# Side-chain swaps in a nanobody against BamE

The target was the beta-barrel assembly machine subunit BamE from an unclassified Janthinobacterium.

Target sequence: MQIKLVPTLIIATLLAGCSGAPSESEVRDALSREMTLQTPSFLQVDIPGVVAKIKVLGCSKADTSGYLCDIQGVEGQVSGMRFIKTDKGWSVARK

Starting nanobody, numbered sequentially along the chain: QVQLVESGGSLVQPGGSLRLSCAASGRTDDIDSMGWFRQAPGKEREFVAAIIVLFLYTNYADSAKGRFTLSRDNTKNTVYLQMNSLKPDDTAVYYCAAVDPDGSDPKGMYPDYWGQGTQVTVSS

In silico complex, binder last:
């Protein structure tokens, strides 16, 4: 008598069934726009270079709206940022 | 609005160290960047260091690189300027400054809020 253990397929790629999460490139585009808005002109910042070094570690559906993504900056610190889909694509939500 | 309160300015000998603090209060949710400027007697106010808050990205004036370190407490609206290897030329009033996206300059050419300043004097 042999018991077949069927491994439970963890369908992490189907979080919330139909994932609407932003892709890594969509996150980078949103970060580039937001960094442009938040960088004061008295700073000389290579925004494309900084955004290219940022790592997107994963996104999950936010409690309010959009997706909460873990973003690792160029200095290695990780912070959560919320992203919402707009007519112009994905944007960083400030709330 | 936003209030900025500096502390930590003192008289120190050349080669010494100081740590300046700036606490922000009021409507701090929308602050895009915070940092430090300084003004020596007879000179224009000049940029020292700033952090872009959302990205935790720091930038320094050439005169500060390698000697000064800007940091921010992520749980508070407080920035710190650690100043090492101080020189007489660092003598100035140090001002905390903040940029608000709803301020008078959408591109952030000038800070929207300033503290009262804290005096740093480097002298033997």

All structures and binding effects described here were computed, not measured.

## Y to R at position 57, P to A at position 106

This mutant was predicted to destabilize the starting complex severely. In the binder's CDR2, Y57 had rested against target M35, V45, V50 and V74, whereas P106 in CDR3 had no lasting contact. The mutant could not be placed reliably, but a charge facing that hydrophobic patch was the likelier liability.

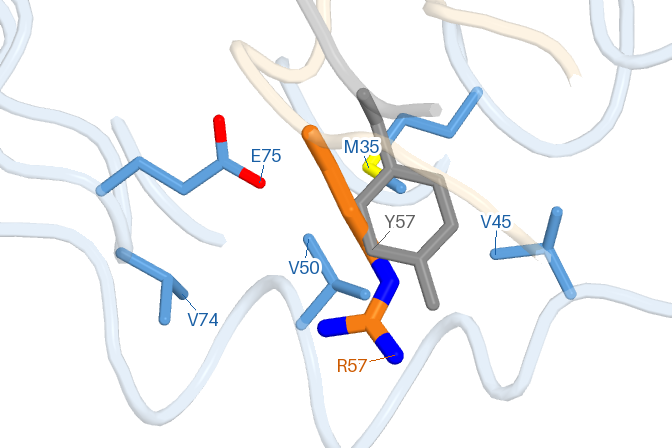
Y to R at position 57 near target M35, V45, V50 and V74, with the old side chain gray, the new one orange and target residues blue. Only one of the repeated predictions is pictured each time, with dashes for its possible hydrogen bonds; some don't hold up in repeat predictions, and the text doesn't count them.

## S to N at position 33, P to L at position 111

The calculation strongly disfavored this pair. Binder S33 in CDR1 had touched target P40, and P111 in CDR3 had met target F42. Larger side chains may have crowded either site, although no dependable binding geometry emerged to show it.

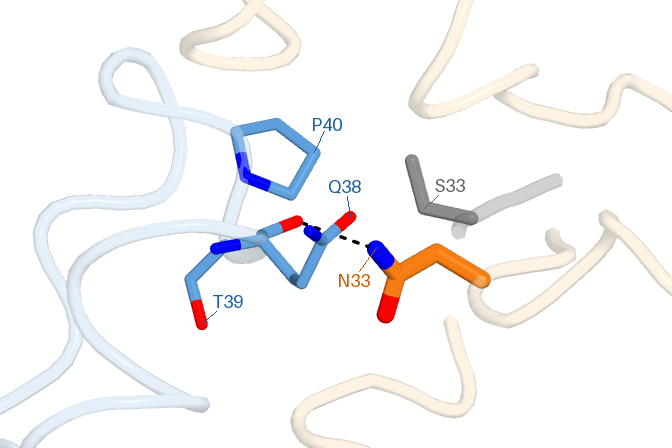
S to N at position 33 beside target Q38, T39 and P40.

## Y to R at position 57, G to R at position 108

The modelled interaction became much weaker, and the binder's placement was uncertain. Besides removing the tyrosine ring, the mutant replaced a CDR3 glycine whose backbone had hydrogen-bonded to that of target S41. Arginine may have restricted the loop there.

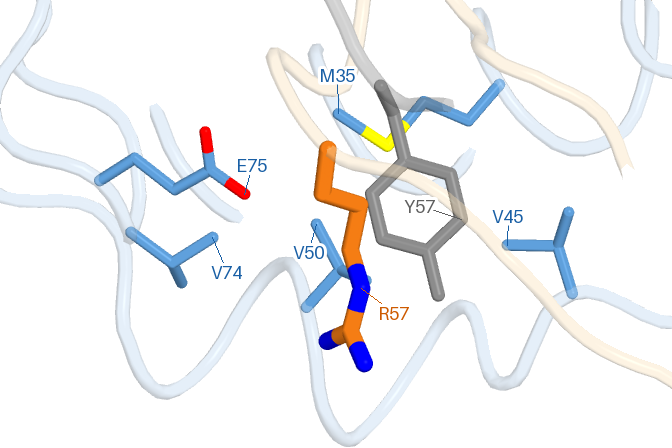
Y to R at position 57 among target M35, V45, V50 and V74.

## L to Y at position 56, Y to S at position 57, P to R at position 111

These swaps were heavily disfavored by the calculation. The original residues had contacted the target's Q77, hydrophobic patch and F42, respectively. Serine could hardly cover the surface that tyrosine had, but without a trustworthy structure the effects remained inseparable.

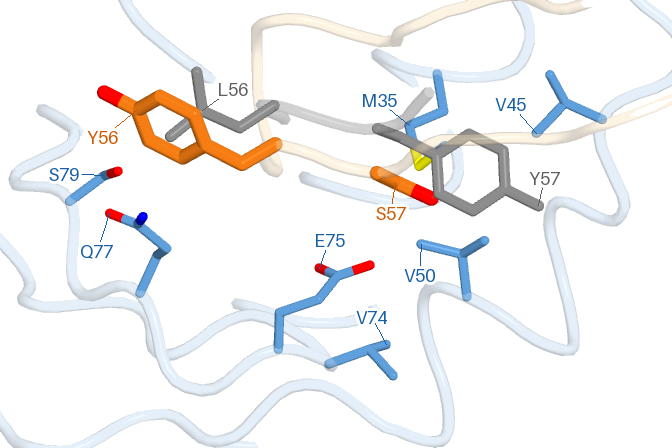
L to Y at position 56 and Y to S at position 57, with target M35, V50, V74 and Q77.

## Y to D at position 57, P to T at position 111

A large destabilization was predicted, with no well-defined binding mode. Both binder rings had lain against nonpolar target side chains, so their charged and polar replacements were probably costlier to take out of water.

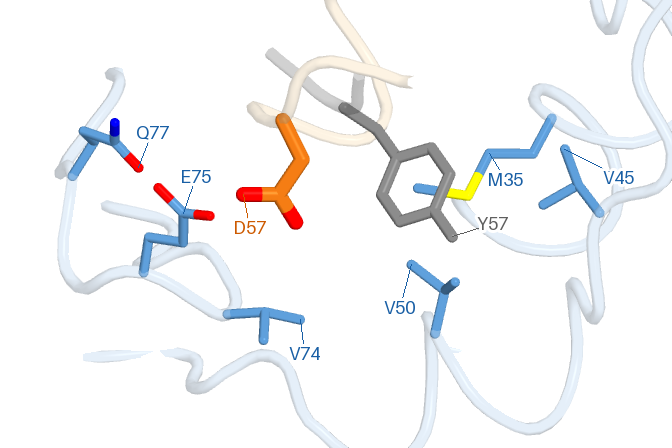
Y to D at position 57 near target M35, V45, V50 and V74.

## L to E at position 54, Y to R at position 110

The modelled interaction got weaker. L54 in CDR2 had leaned on target E34, Q38 and M81. Glutamate retained Q38 and hydrogen-bonded to it, but lost M81 and brought a like charge near E34, a plausible penalty. CDR3 position 110 only grazed target F42 with either residue.

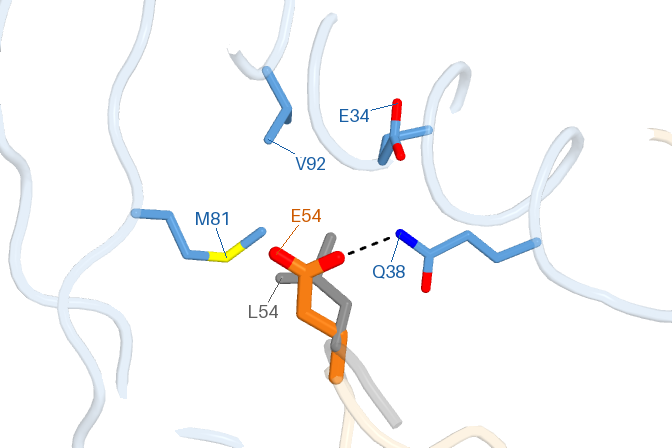
L to E at position 54 with target E34, Q38 and M81.

## S to D at position 33, G to L at position 108

This pair was predicted to destabilize the complex greatly, leaving its arrangement unresolved. Aspartate added charge where serine had met target P40, and leucine may have distorted the binder backbone that had bonded to target S41.

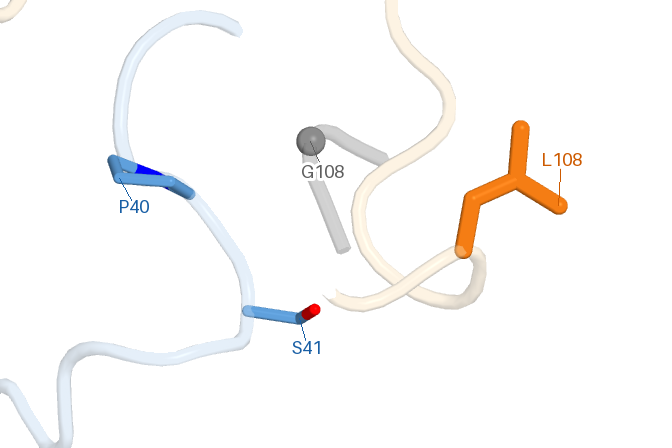
G to L at position 108, overlaid on the earlier design's pose beside target P40 and S41.

## A to P at position 50, P to F at position 101

The calculation disfavored this mutant by a wide margin. A50 in CDR2 had sat against target L43, while P101 in CDR3 scarcely reached target R94. Adding one proline and removing another could have altered the backbone, but no reliable model was available to confirm this.

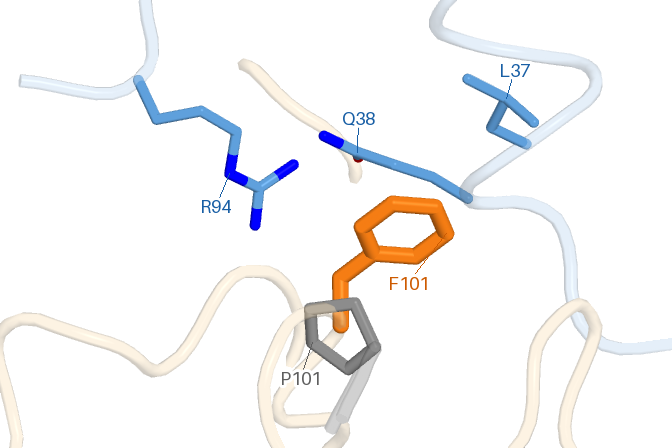
P to F at position 101 near target L37, Q38 and R94.

## D to A at position 32, N to H at position 59

These swaps were predicted to stabilize the complex, and the mutant replaced the starting design as the current lead. In CDR2, histidine kept asparagine's contact with target L43, hydrogen-bonded to its backbone and reached target V45. In CDR1, alanine gave up a salt bridge to target R94 and most of the contact with Q38. The histidine's gains may have outweighed these and other losses, though neither swap was tested alone.

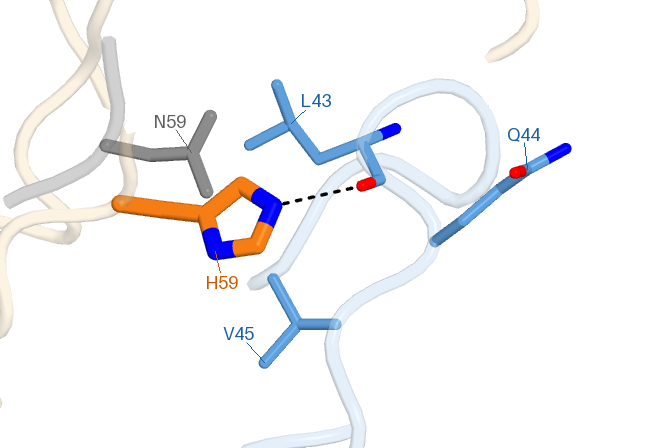
N to H at position 59 beside target L43, Q44 and V45.

## L to F at position 56, Y to G at position 57

Relative to the current lead, the modelled interaction was far weaker, with no credible bound orientation. Glycine removed the side chain that had covered target M35, V45 and V50. An aromatic ring next door, where leucine had met target Q77, apparently could not compensate.

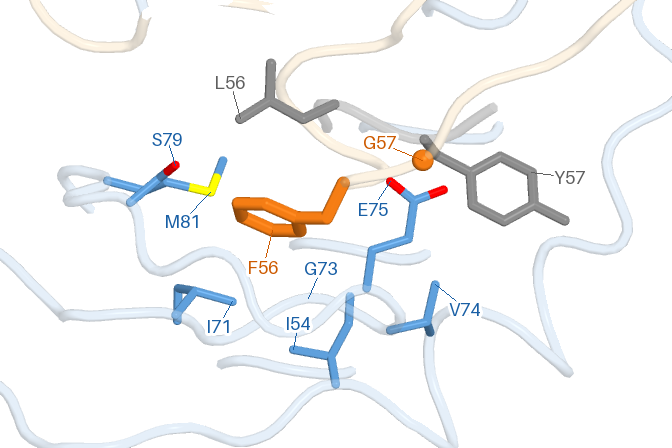
L to F at position 56 and Y to G at position 57, with target I54, V74, E75 and M81.

## L to S at position 56, V to S at position 99, Y to R at position 110

The calculation favored this mutant, and all three swaps entered the current lead. The serines loosened contacts with target Q77 and P40, respectively, while position 110 still only brushed target F42, so these local contacts did not explain the gain. Binder G108 acquired backbone hydrogen bonds with target S41 and F42, suggesting that CDR3 had settled differently.

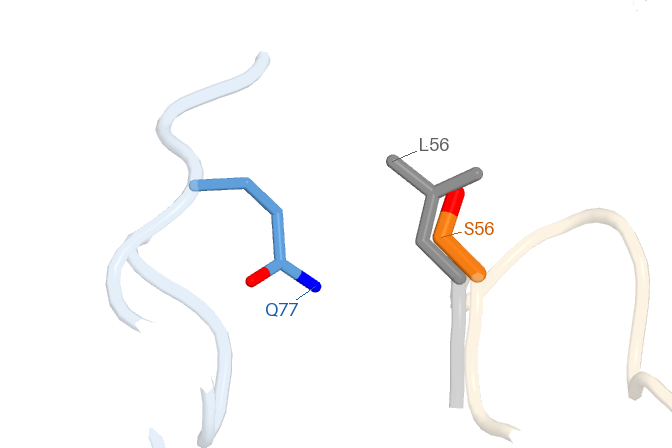
L to S at position 56 beside target Q77.

## I to F at position 52, D to I at position 102

This pair was predicted to destabilize the complex. I52 in CDR2 had contacted target Q38 and T39, but phenylalanine kept only T39. In CDR3, position 102 lost its backbone hydrogen bond to target L37. The binder shifted, gaining backbone bonds to target V74 and E75 while losing those from its own G108. The bulkier ring or the altered loop could have caused the movement.

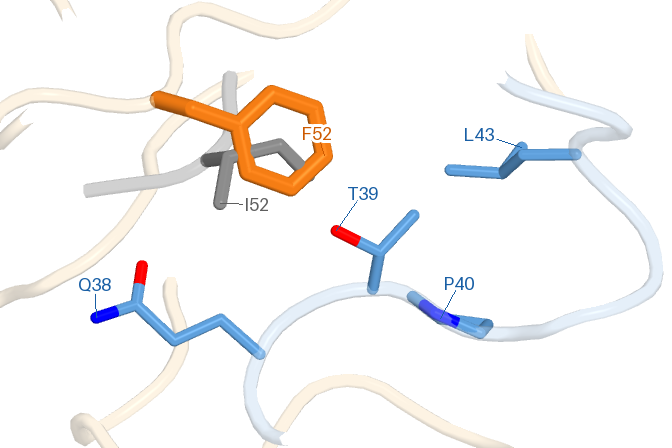
I to F at position 52 among target Q38, T39, P40 and L43.

## S to T at position 33, D to E at position 100

The modelled interaction grew stronger, and both swaps were carried forward. S33 had by then only skimmed target Q38 and P40; threonine nestled against P40, and binder F55 gained contact with target M81. Neither acidic residue at CDR3 position 100 engaged the target consistently. Threonine's extra methyl group plausibly suited the proline ring better than the more polar asparagine or aspartate had, although its contribution was not isolated.

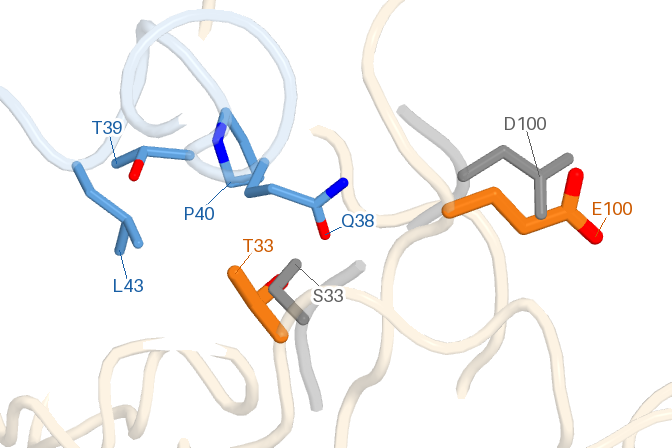
S to T at position 33 and D to E at position 100, with target Q38, T39, P40 and L43.

## A to N at position 32, L to R at position 54, P to M at position 111

The calculation strongly disfavored this combination. Binder N32 added hydrogen bonds to target Q38, R54 formed a salt bridge with target E34, and M111 maintained contact with target F42. However, leucine's packing disappeared, as did binder A50's contact with target L43 and binder D102's bond to target L37. The new polar bonds apparently did not repay the lost fit.

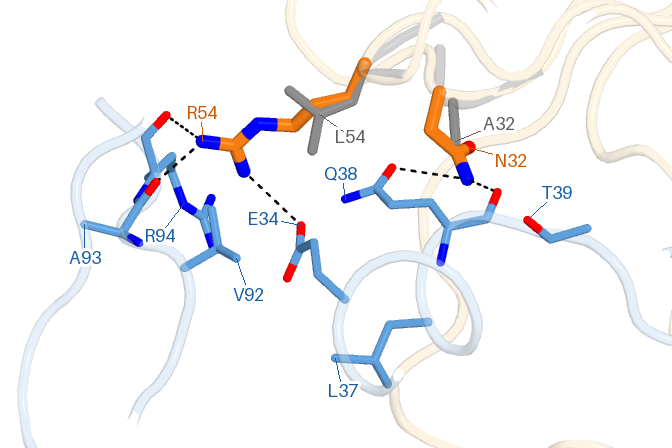
L to R at position 54 and A to N at position 32, with target E34, Q38 and A93.

## Y to D at position 57, K to R at position 107

A much weaker interaction was computed for this mutant. Tyrosine had covered target M35, V50 and V74, whereas aspartate hardly reached M35 and V45, and binder H59 lost its hydrogen bond to target L43. R107 in CDR3 engaged target S41 more closely than lysine had, so the uncovered hydrophobic patch was the likelier cause.

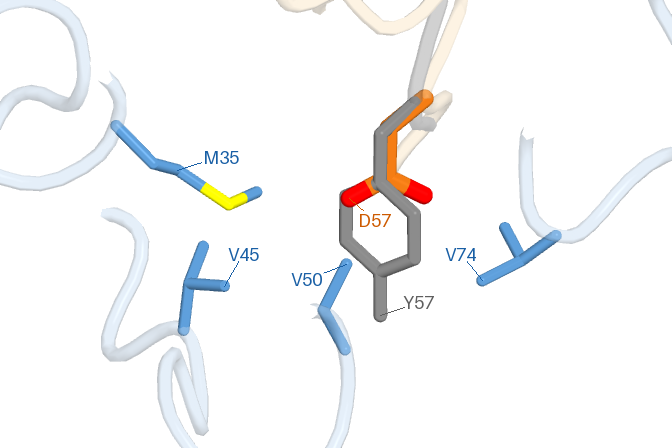
Y to D at position 57 facing target M35, V45, V50 and V74.

## S to H at position 56, H to Y at position 59

Predicted stability was essentially unchanged, and the current lead was retained. Histidine lay against target Q77, as serine did in that lead. Tyrosine reproduced H59's contacts with target L43 and V45, including the backbone hydrogen bond, suggesting that either polar aromatic could serve.

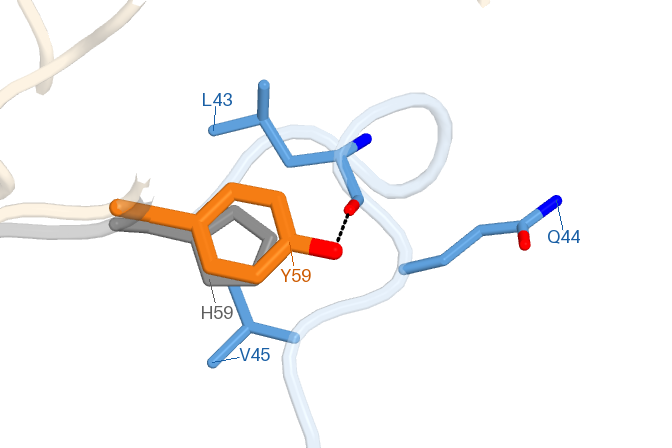
H to Y at position 59 beside target L43, Q44 and V45.

## The resulting design and the target's preferences

The best design combined D to A at position 32, S to T at 33, L to S at 56, N to H at 59, V to S at 99, D to E at 100 and Y to R at 110. The calculation favored it greatly over the start and modelled its interface with confidence.

Final sequence: QVQLVESGGSLVQPGGSLRLSCAASGRTDDIATMGWFRQAPGKEREFVAAIIVLFSYTHYADSAKGRFTLSRDNTKNTVYLQMNSLKPDDTAVYYCAASEPDGSDPKGMRPDYWGQGTQVTVSS

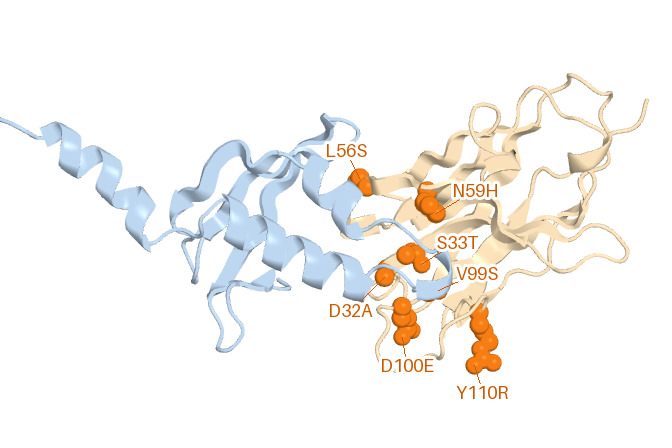
The final complex, with the target pale blue, the binder pale orange and side chains that differ from the start as orange spheres.

The predictions favored a largely hydrophobic CDR2 face. Binder Y57 covered target M35, V50 and V74, and every mutant replacing it fared far worse, though each carried other swaps. Binder F55, never varied, lay against target L31, E34, M35, I54 and M81. Favored designs kept aliphatic residues at 52 and 54, a hydrogen-bonding aromatic at 59 beside target L43, a small uncharged residue at 33 against target P40, and proline at 111 against target F42. Position 56 accepted serine or histidine, and the salt bridge from 32 was dispensable.

Within the limits of combined swaps, the predictions argued against charge at 54 or 57, a small residue at 57, and bulky replacements for G108. Added polar bonds offered no predicted benefit when they came with lost packing at 54 or 57.